Side-chain swaps in a nanobody against a CcmH Ig-like domain

A greasy surface bordered by charges poses a chemical problem: a binder must cover the nonpolar groups without stripping water from charged ones and leaving them unpartnered. The site considered here, on a cytochrome c-type biogenesis protein H (CcmH) Ig-like domain-containing protein from unclassified Elusimicrobiota, presents valines, leucines and prolines beside an arginine and glutamates. All interfaces are computer models, and the effects on binding are predicted from them, not measured.

Target: MRARALACLAAALFAGACVPSSESAKLRVQGAITAAPHLQRKAEQSDFVLLIVAMNAGGVPVAVRRVLHPKLPLDYALTEEDLVLPGPVRGPLTVKVHASTHGQAGITTHGDLGGTHPGPVDTEAREVNIVIDREF

Starting nanobody: QVQLVESGGGLVQPGGSLRLSCAASGFTLSDYVVNWYRQVPGQGLEWVTSIIGDGFTFYADSVKGRFTVSRDNPKSTVSLQMNSLKPEDTGVYYCMAFRGGKRRTVHWGQGTQVTVSS

Modelled complex:
């Protein structure tokens, strides 16, 4: 196997092996976060941290934005500054929010809140609105 | 010199545990997202877990509840505690440090072998 084949294997560790770097640079997802009426009082607790998460089709988080002391309704954006992986970002994305007092993502604790934008999201999209409508 | 080095791999029986460590030198690990990947024989890389900021963690479905990632920024290390190991967890485990934004930077470790076999 030639050294270039080994370099492509190393680029596979980068996710999206042999993919031009320009494909990995485009992320701009914008919208608003609100709370369902029955959760509005709880969602306004000052000790909550919001995590806004974009996940790829494989369920892998590709971007995360943390908002401390959120005030709802909240206008948000996910951009390249929020990326957590160096590889290309490809749609469709799932965009969701997780609210908690513990600040740990990926771990759901009783009393946490959440919401998911319905349907698939492109890597550049507007009106990606999320309603916090679930209590865990 | 910039280095990211994994350690703690080995041979373990199914149901056993291992703790992997990922140690950074030559850069400030606290500025980075740290990801763990594994390369299973005959397959490409699989994302395992990410740790972001002071303790925001994400896990692949295949490892949730069994694996725990944590970071010790003063020691410039990230640890991966792997419990209830299965034969399908066998592979080479890599840590990767990523910093996004204008100064996008990637550091890869060289990997550590984990073998789960009776």
């Amino acid at each position: 196997m030639r050294a270039r084949a080994l370099a492509c294997l190393a680029a596979a560790l980068f996710a999206g092996a042999c993919v031009p770097s320009s494909e990995s640079a485009k992320l701009r997802v914008q919208g608003a976060i609100t709370a369902a009426p029955h959760l509005q009082r709880k969602a306004e607790q000052s000790d909550f941290v919001l995590l806004i998460v974009a996940m790829n089709a494989g369920g892998v988080p590709v971007a995360v934005r943390r908002v401390l002391h959120p005030k709802l309704p909240l206008d948000y954006a996910l951009t390249e500054e929020d990326l957590v992986l160096p590889g290309p970002v490809r749609g469709p994305l799932t965009v969701k929010v997780h609210a908690s007092t513990h600040g740990q993502a990926g771990i759901t604790t009783h009393g946490d809140l959440g919401g998911t934008h319905p349907g698939p999201v492109d890597t550049e999209a507007r009106e990606v609105n999320i309603v916090i409508d679930r209590e865990f | 010199q910039v280095q990211l080095v994994e350690s703690g791999g080995g041979l373990v029986q199914p149901g056993g545990s291992l703790r992997l460590s990922c140690a950074a030198s030559g850069f400030t690990l606290s500025d980075y997202v740290v990801n763990w990947y594994r390369q299973v024989p005959g397959q490409g890389l699989e994302w395992v877990t990410s740790i972001i900021g002071d303790g925001f963690t994400f896990y692949a479905d295949s490892v949730k509840g069994r694996f725990t990632v944590s970071r010790d920024n003063p020691k410039s290390t990230v640890s991966l505690q792997m419990n209830s190991l299965k034969p399908e967890d066998t592979g080479v485990y890599y840590c990767m440090a990523f910093r996004g934004g204008k100064r996008r930077t990637v550091h890869w470790g060289q990997g550590t072998q984990v073998t789960v076999s009776s």

Numbering is sequential along each chain, not by an antibody scheme. Swaps are always in the binder, and each round is compared with the template, the best design so far.

Round 1. V33H replaces a CDR1 valine that rests against target V84. The swap is predicted to improve binding greatly, and joins the template. Histidine meets the same V84, so the contacts do not explain the gain; its flat, partly polar ring may fit the surroundings better.

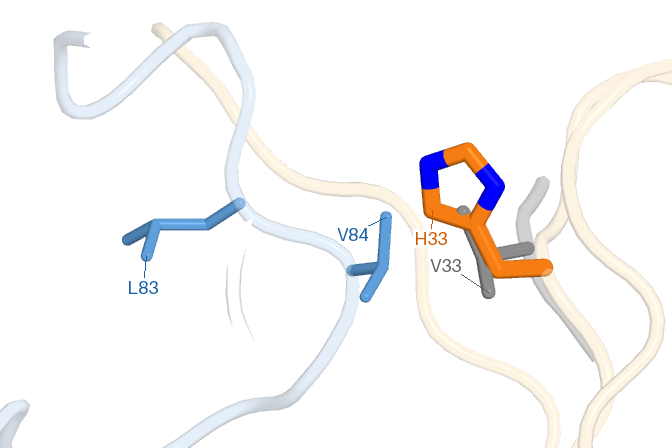
V33H beside target L83 and V84, with the old side chain gray, the new one orange and the target blue. These views use one predicted model apiece and draw its polar contacts as dashes; the description keeps to bonds found in a majority of the models.

Round 2. In S50I/F56S/F98L/G101D, the original S50 grazes target P61, F56 contacts target L51, R66 and G103, F98 covers target L83 through P86, and G101 has no steady partner. Prediction vs. the template: much weaker. The pose shifts: I50 meets target V84, S56 hydrogen-bonds to the target G103 backbone, L98 loses target L83, and binder K102 pairs with target E81. Lost aromatic surface may outweigh the new contacts, but no swap is isolated.

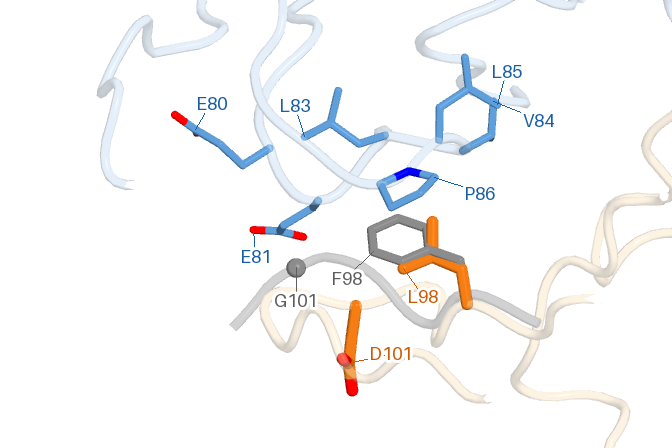
F98L and G101D with target E80, E81 and L83 through P86.

Round 3. D54N/F56W/F58Y/G100S alters D54, salt-bridged to target R66; F56, on target L51, R66 and G103; F58, on target V53, P61, V64 and A105; and the unengaged G100. This binder is predicted to underperform the template by far. In a shifted pose, W56 gains target Q104 and A105, Y58 adds target M55, and S100 hydrogen-bonds to target backbone. However, W56 leaves target R66 and N54 only brushes it, which may be the greater cost.

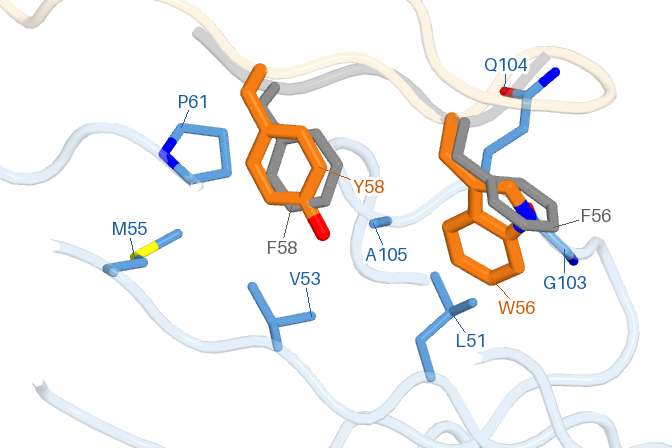
F56W and F58Y with target L51, V53, M55, P61 and G103 through A105.

Round 4. H33Y replaces the histidine lying against target V84. It is expected to impair binding severely. Tyrosine keeps that contact, so an aromatic ring alone is apparently insufficient, and this one may be too long.

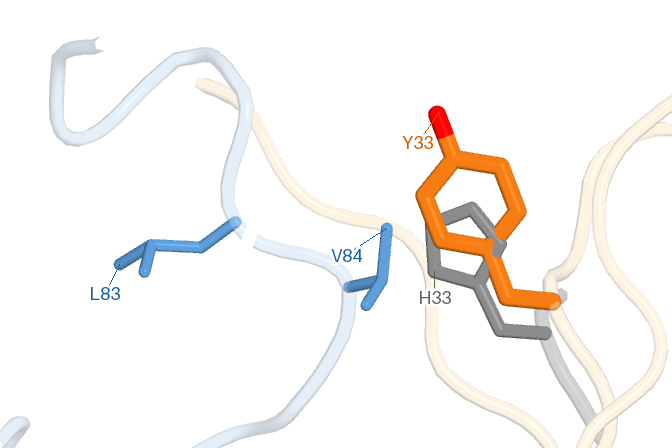
H33Y beside target L83 and V84.

Round 5. D31E/F56D/G100V/V106T changes the unengaged D31 and G100, along with F56, on target L51, R66 and G103, and V106, on target P86. Prediction vs. the template: stronger, so all four are carried forward. D56 retains target L51 and forms a salt bridge with target R66, while V100 reaches target E81 and L83. E31 has no steady partner, and T106 only skims target P86. The charge pair and the added CDR3 surface are both plausible contributors.

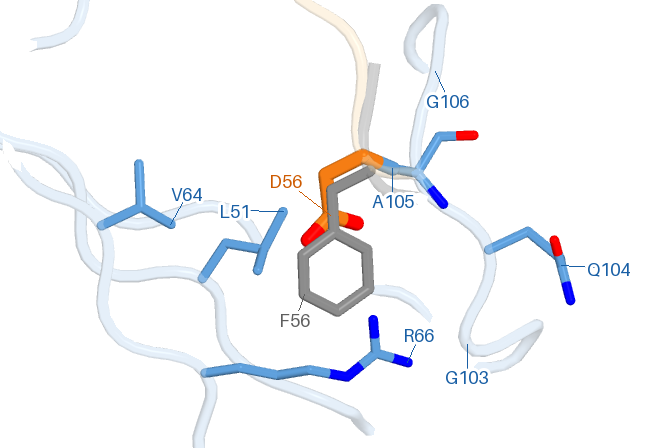
F56D with target L51, V64, R66 and G103 through G106.

Round 6. I52L exchanges a CDR2 isoleucine that contacts target V64 and V84. The resulting binder is expected to fall far short of the template. Leucine touches the same valines, and binder D54 even gains a salt bridge to target R66. The contacts do not account for the loss, though isoleucine's branching near the backbone may matter.

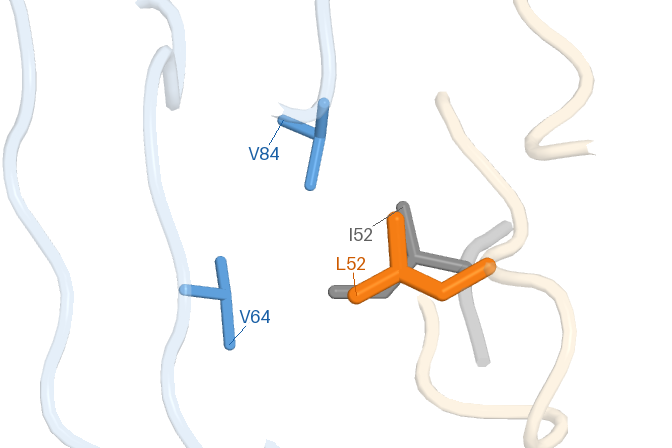
I52L with target V64 and V84.

Round 7. K102P replaces a CDR3 lysine with no steady target contact. It makes no difference to predicted binding and is not retained. Proline is equally unengaged, and a new hydrogen bond from binder H33 to the target L83 backbone brings no evident benefit.

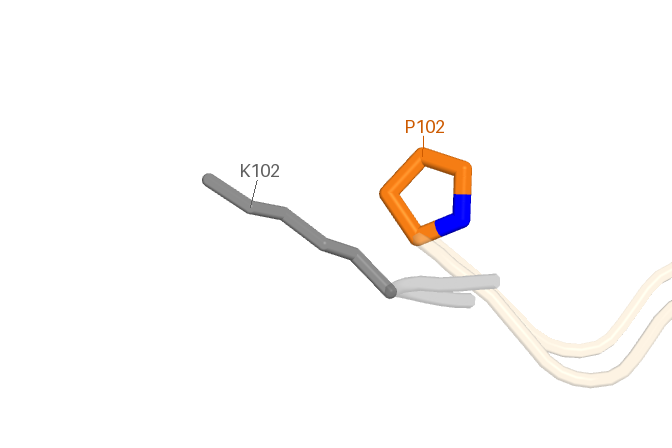
K102P, with no target residue close enough to draw.

Round 8. D54N removes the charge from an aspartate that now only grazes target R66. Prediction vs. the template: much weaker. Asparagine also grazes the arginine, but the salt bridge from binder D56 disappears. Position 54 may therefore act by influencing how its neighbor meets target R66.

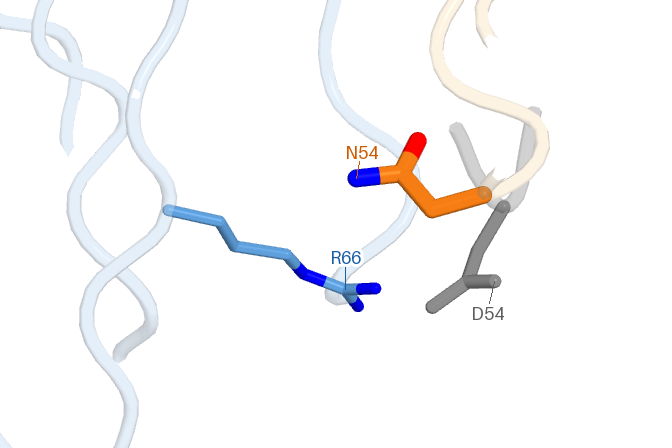
D54N beside target R66.

Round 9. H33L/D56G/R104N replaces H33, on target V84; D56, on target L51 and paired with target R66; and R104, lightly touching target E80, L83 and G87. This binder is predicted to underperform the template badly. The model cannot place it reliably, so new contacts are unknown. Losing the histidine and the salt bridge together is a possible cause.

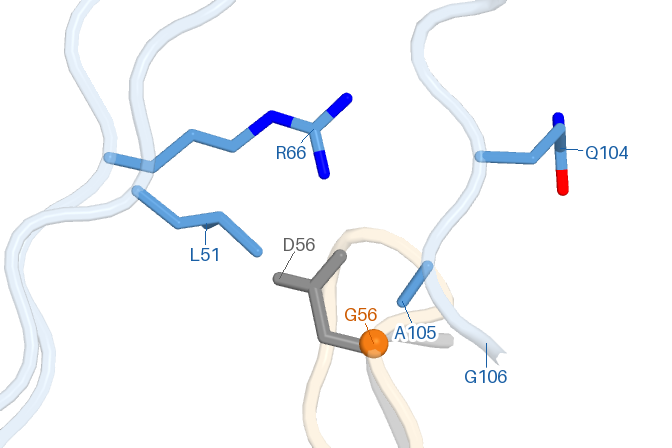
D56G laid onto the template's pose, with target L51, R66 and Q104 through G106.

Round 10. G101R adds a long, charged side chain at a CDR3 position without a steady partner. It is expected to leave binding unchanged, and the template stands. The arginine finds no partner either, suggesting that it faces solvent. Binder H33 and N35 gain hydrogen bonds to the backbone of target L83 and V84, respectively, to no apparent advantage.

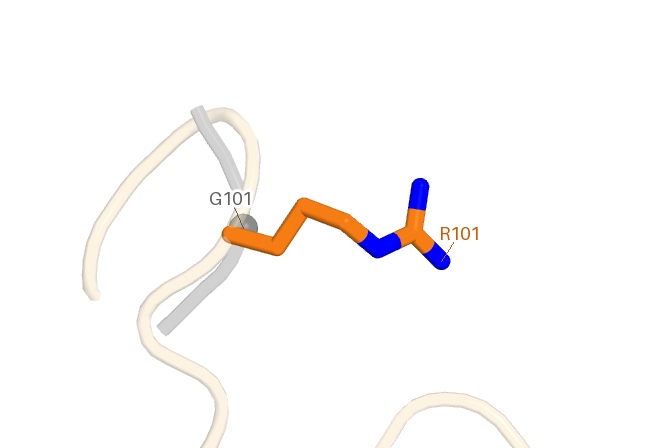
G101R, with no target residue close enough to draw.

Round 11. Y32F removes the hydroxyl from a CDR1 tyrosine that makes no lasting target contact. Prediction vs. the template: equivalent, so tyrosine stays. Phenylalanine also remains out of contact, and the hydroxyl appears dispensable.

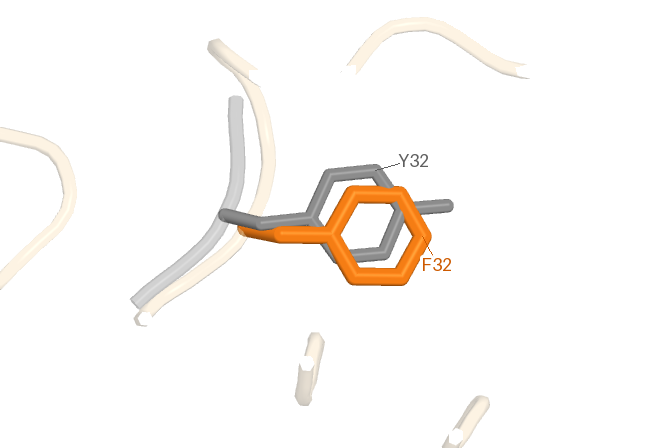
Y32F, with no target residue close enough to draw.

Round 12. H33A trims away the ring that meets target V84. The binder with H33A is predicted to underperform the template. Alanine still touches that valine, while binder V100 moves from target L83 to V84 and binder K102 pairs with target E81. Since valine, tyrosine and alanine all trail histidine, its particular shape and polarity seem to matter.

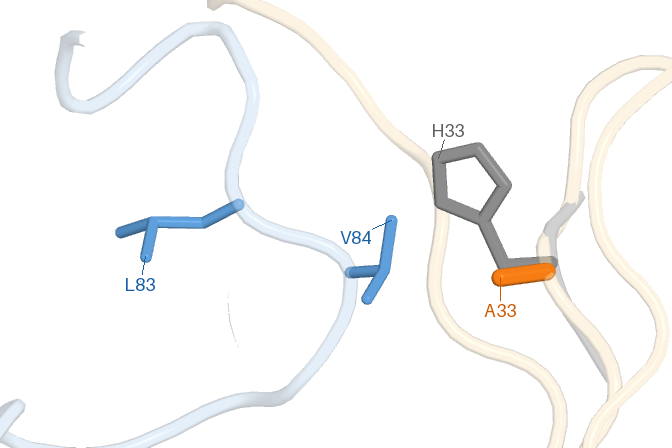
H33A beside target L83 and V84.

Round 13. G53S/D54A/T105E changes the unengaged G53 and T105, and D54, which brushes target R66. The combination is predicted to improve binding and enters the template. A54 lies against the arginine, while S53 and E105 have no steady partners. Closer contact may help, though credit cannot be assigned. Despite round 8, a charge at 54 appears unnecessary in this setting.

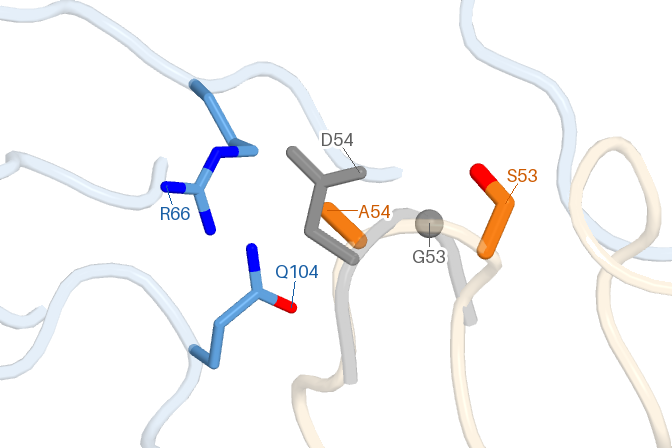
D54A and G53S with target R66 and Q104.

Round 14. S50L replaces a CDR2 serine in marginal contact with target P61. Prediction vs. the template: stronger, and the swap is kept. Leucine spans target P61 and V84, while binder I52 releases target V84 and binder N35 releases target L85. It likely fills a nonpolar gap. Isoleucine also reached target V84 in round 2, but accompanying swaps obscure its effect.

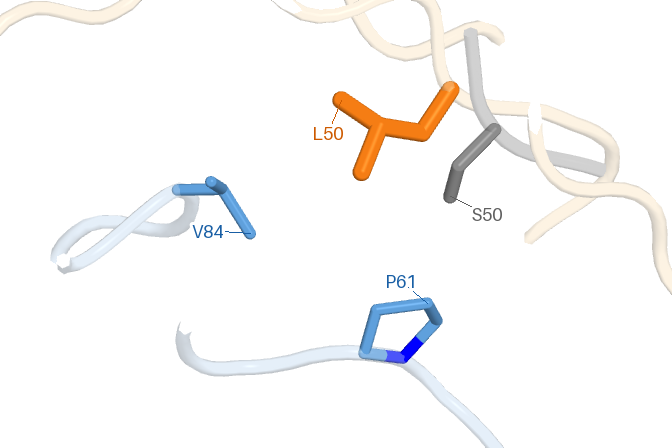
S50L with target P61 and V84.

Round 15. D56L replaces the aspartate that touches target L51 and pairs with target R66. This binder is expected to bind less well than the template. Leucine keeps target L51 and adds A105 and G106, but abandons the arginine, a loss that the added surface apparently cannot repay.

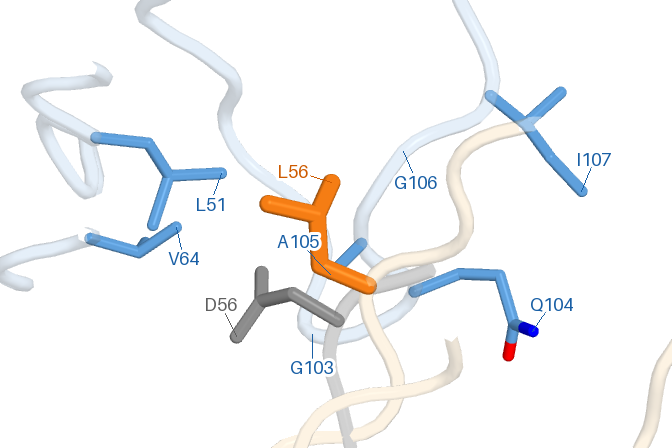
D56L with target L51, V64 and G103 through I107.

Round 16. D56Y replaces the same aspartate, partner of target L51 and R66. It makes no difference to computed binding, so D56 stays. Tyrosine lies across target V49, L51, R66 and G103. A broad ring that still engages the arginine may compensate for the salt bridge.

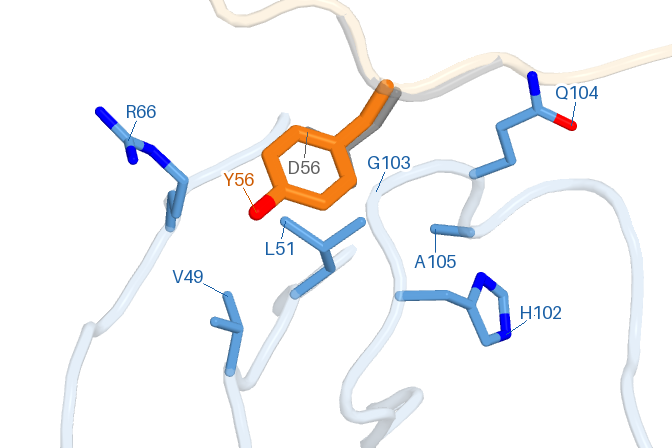
D56Y with target V49, L51, R66 and H102 through A105.

The best design is the template from round 14, carrying D31E/V33H/S50L/G53S/D54A/F56D/G100V/T105E/V106T. Its interface is modelled with confidence, and it is predicted to bind far more strongly than the start.

Final nanobody: QVQLVESGGGLVQPGGSLRLSCAASGFTLSEYHVNWYRQVPGQGLEWVTLIISAGDTFYADSVKGRFTVSRDNPKSTVSLQMNSLKPEDTGVYYCMAFRVGKRRETHWGQGTQVTVSS

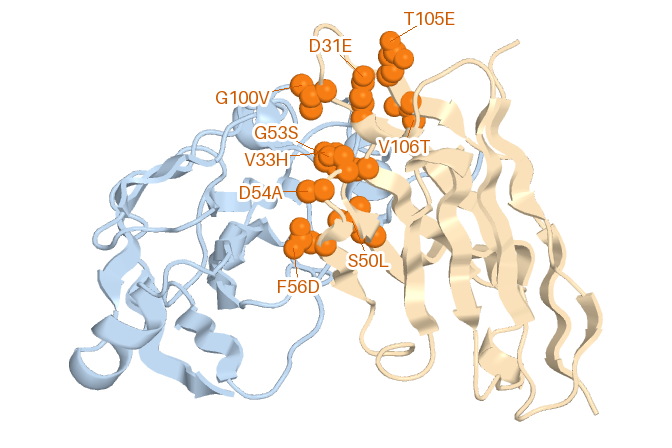
The final complex, with the target pale blue, the binder pale orange and side chains differing from the start as orange spheres.

The predictions favor close-fitting cover of target P61 and the L83 to P86 loop. Single swaps support histidine at binder position 33, leucine at 50 and isoleucine at 52. In the final model, binder W47 and F58 also cover target P61, M96 and F98 cover the loop, and N35 and T57 hydrogen-bond to target backbone, although none of these is tested alone.

At the charged border, the predictions favor aspartate or tyrosine at binder position 56, engaging both target L51 and R66, and accommodate alanine at 54. Binder V100 touches target E81 and binder R104 pairs with target E80, with untested individual contributions. The models argue against valine, tyrosine or alanine at 33, leucine at 52 or 56, and asparagine at 54, while the swaps tried singly at the unengaged positions 32, 101 and 102 offer no predicted gain.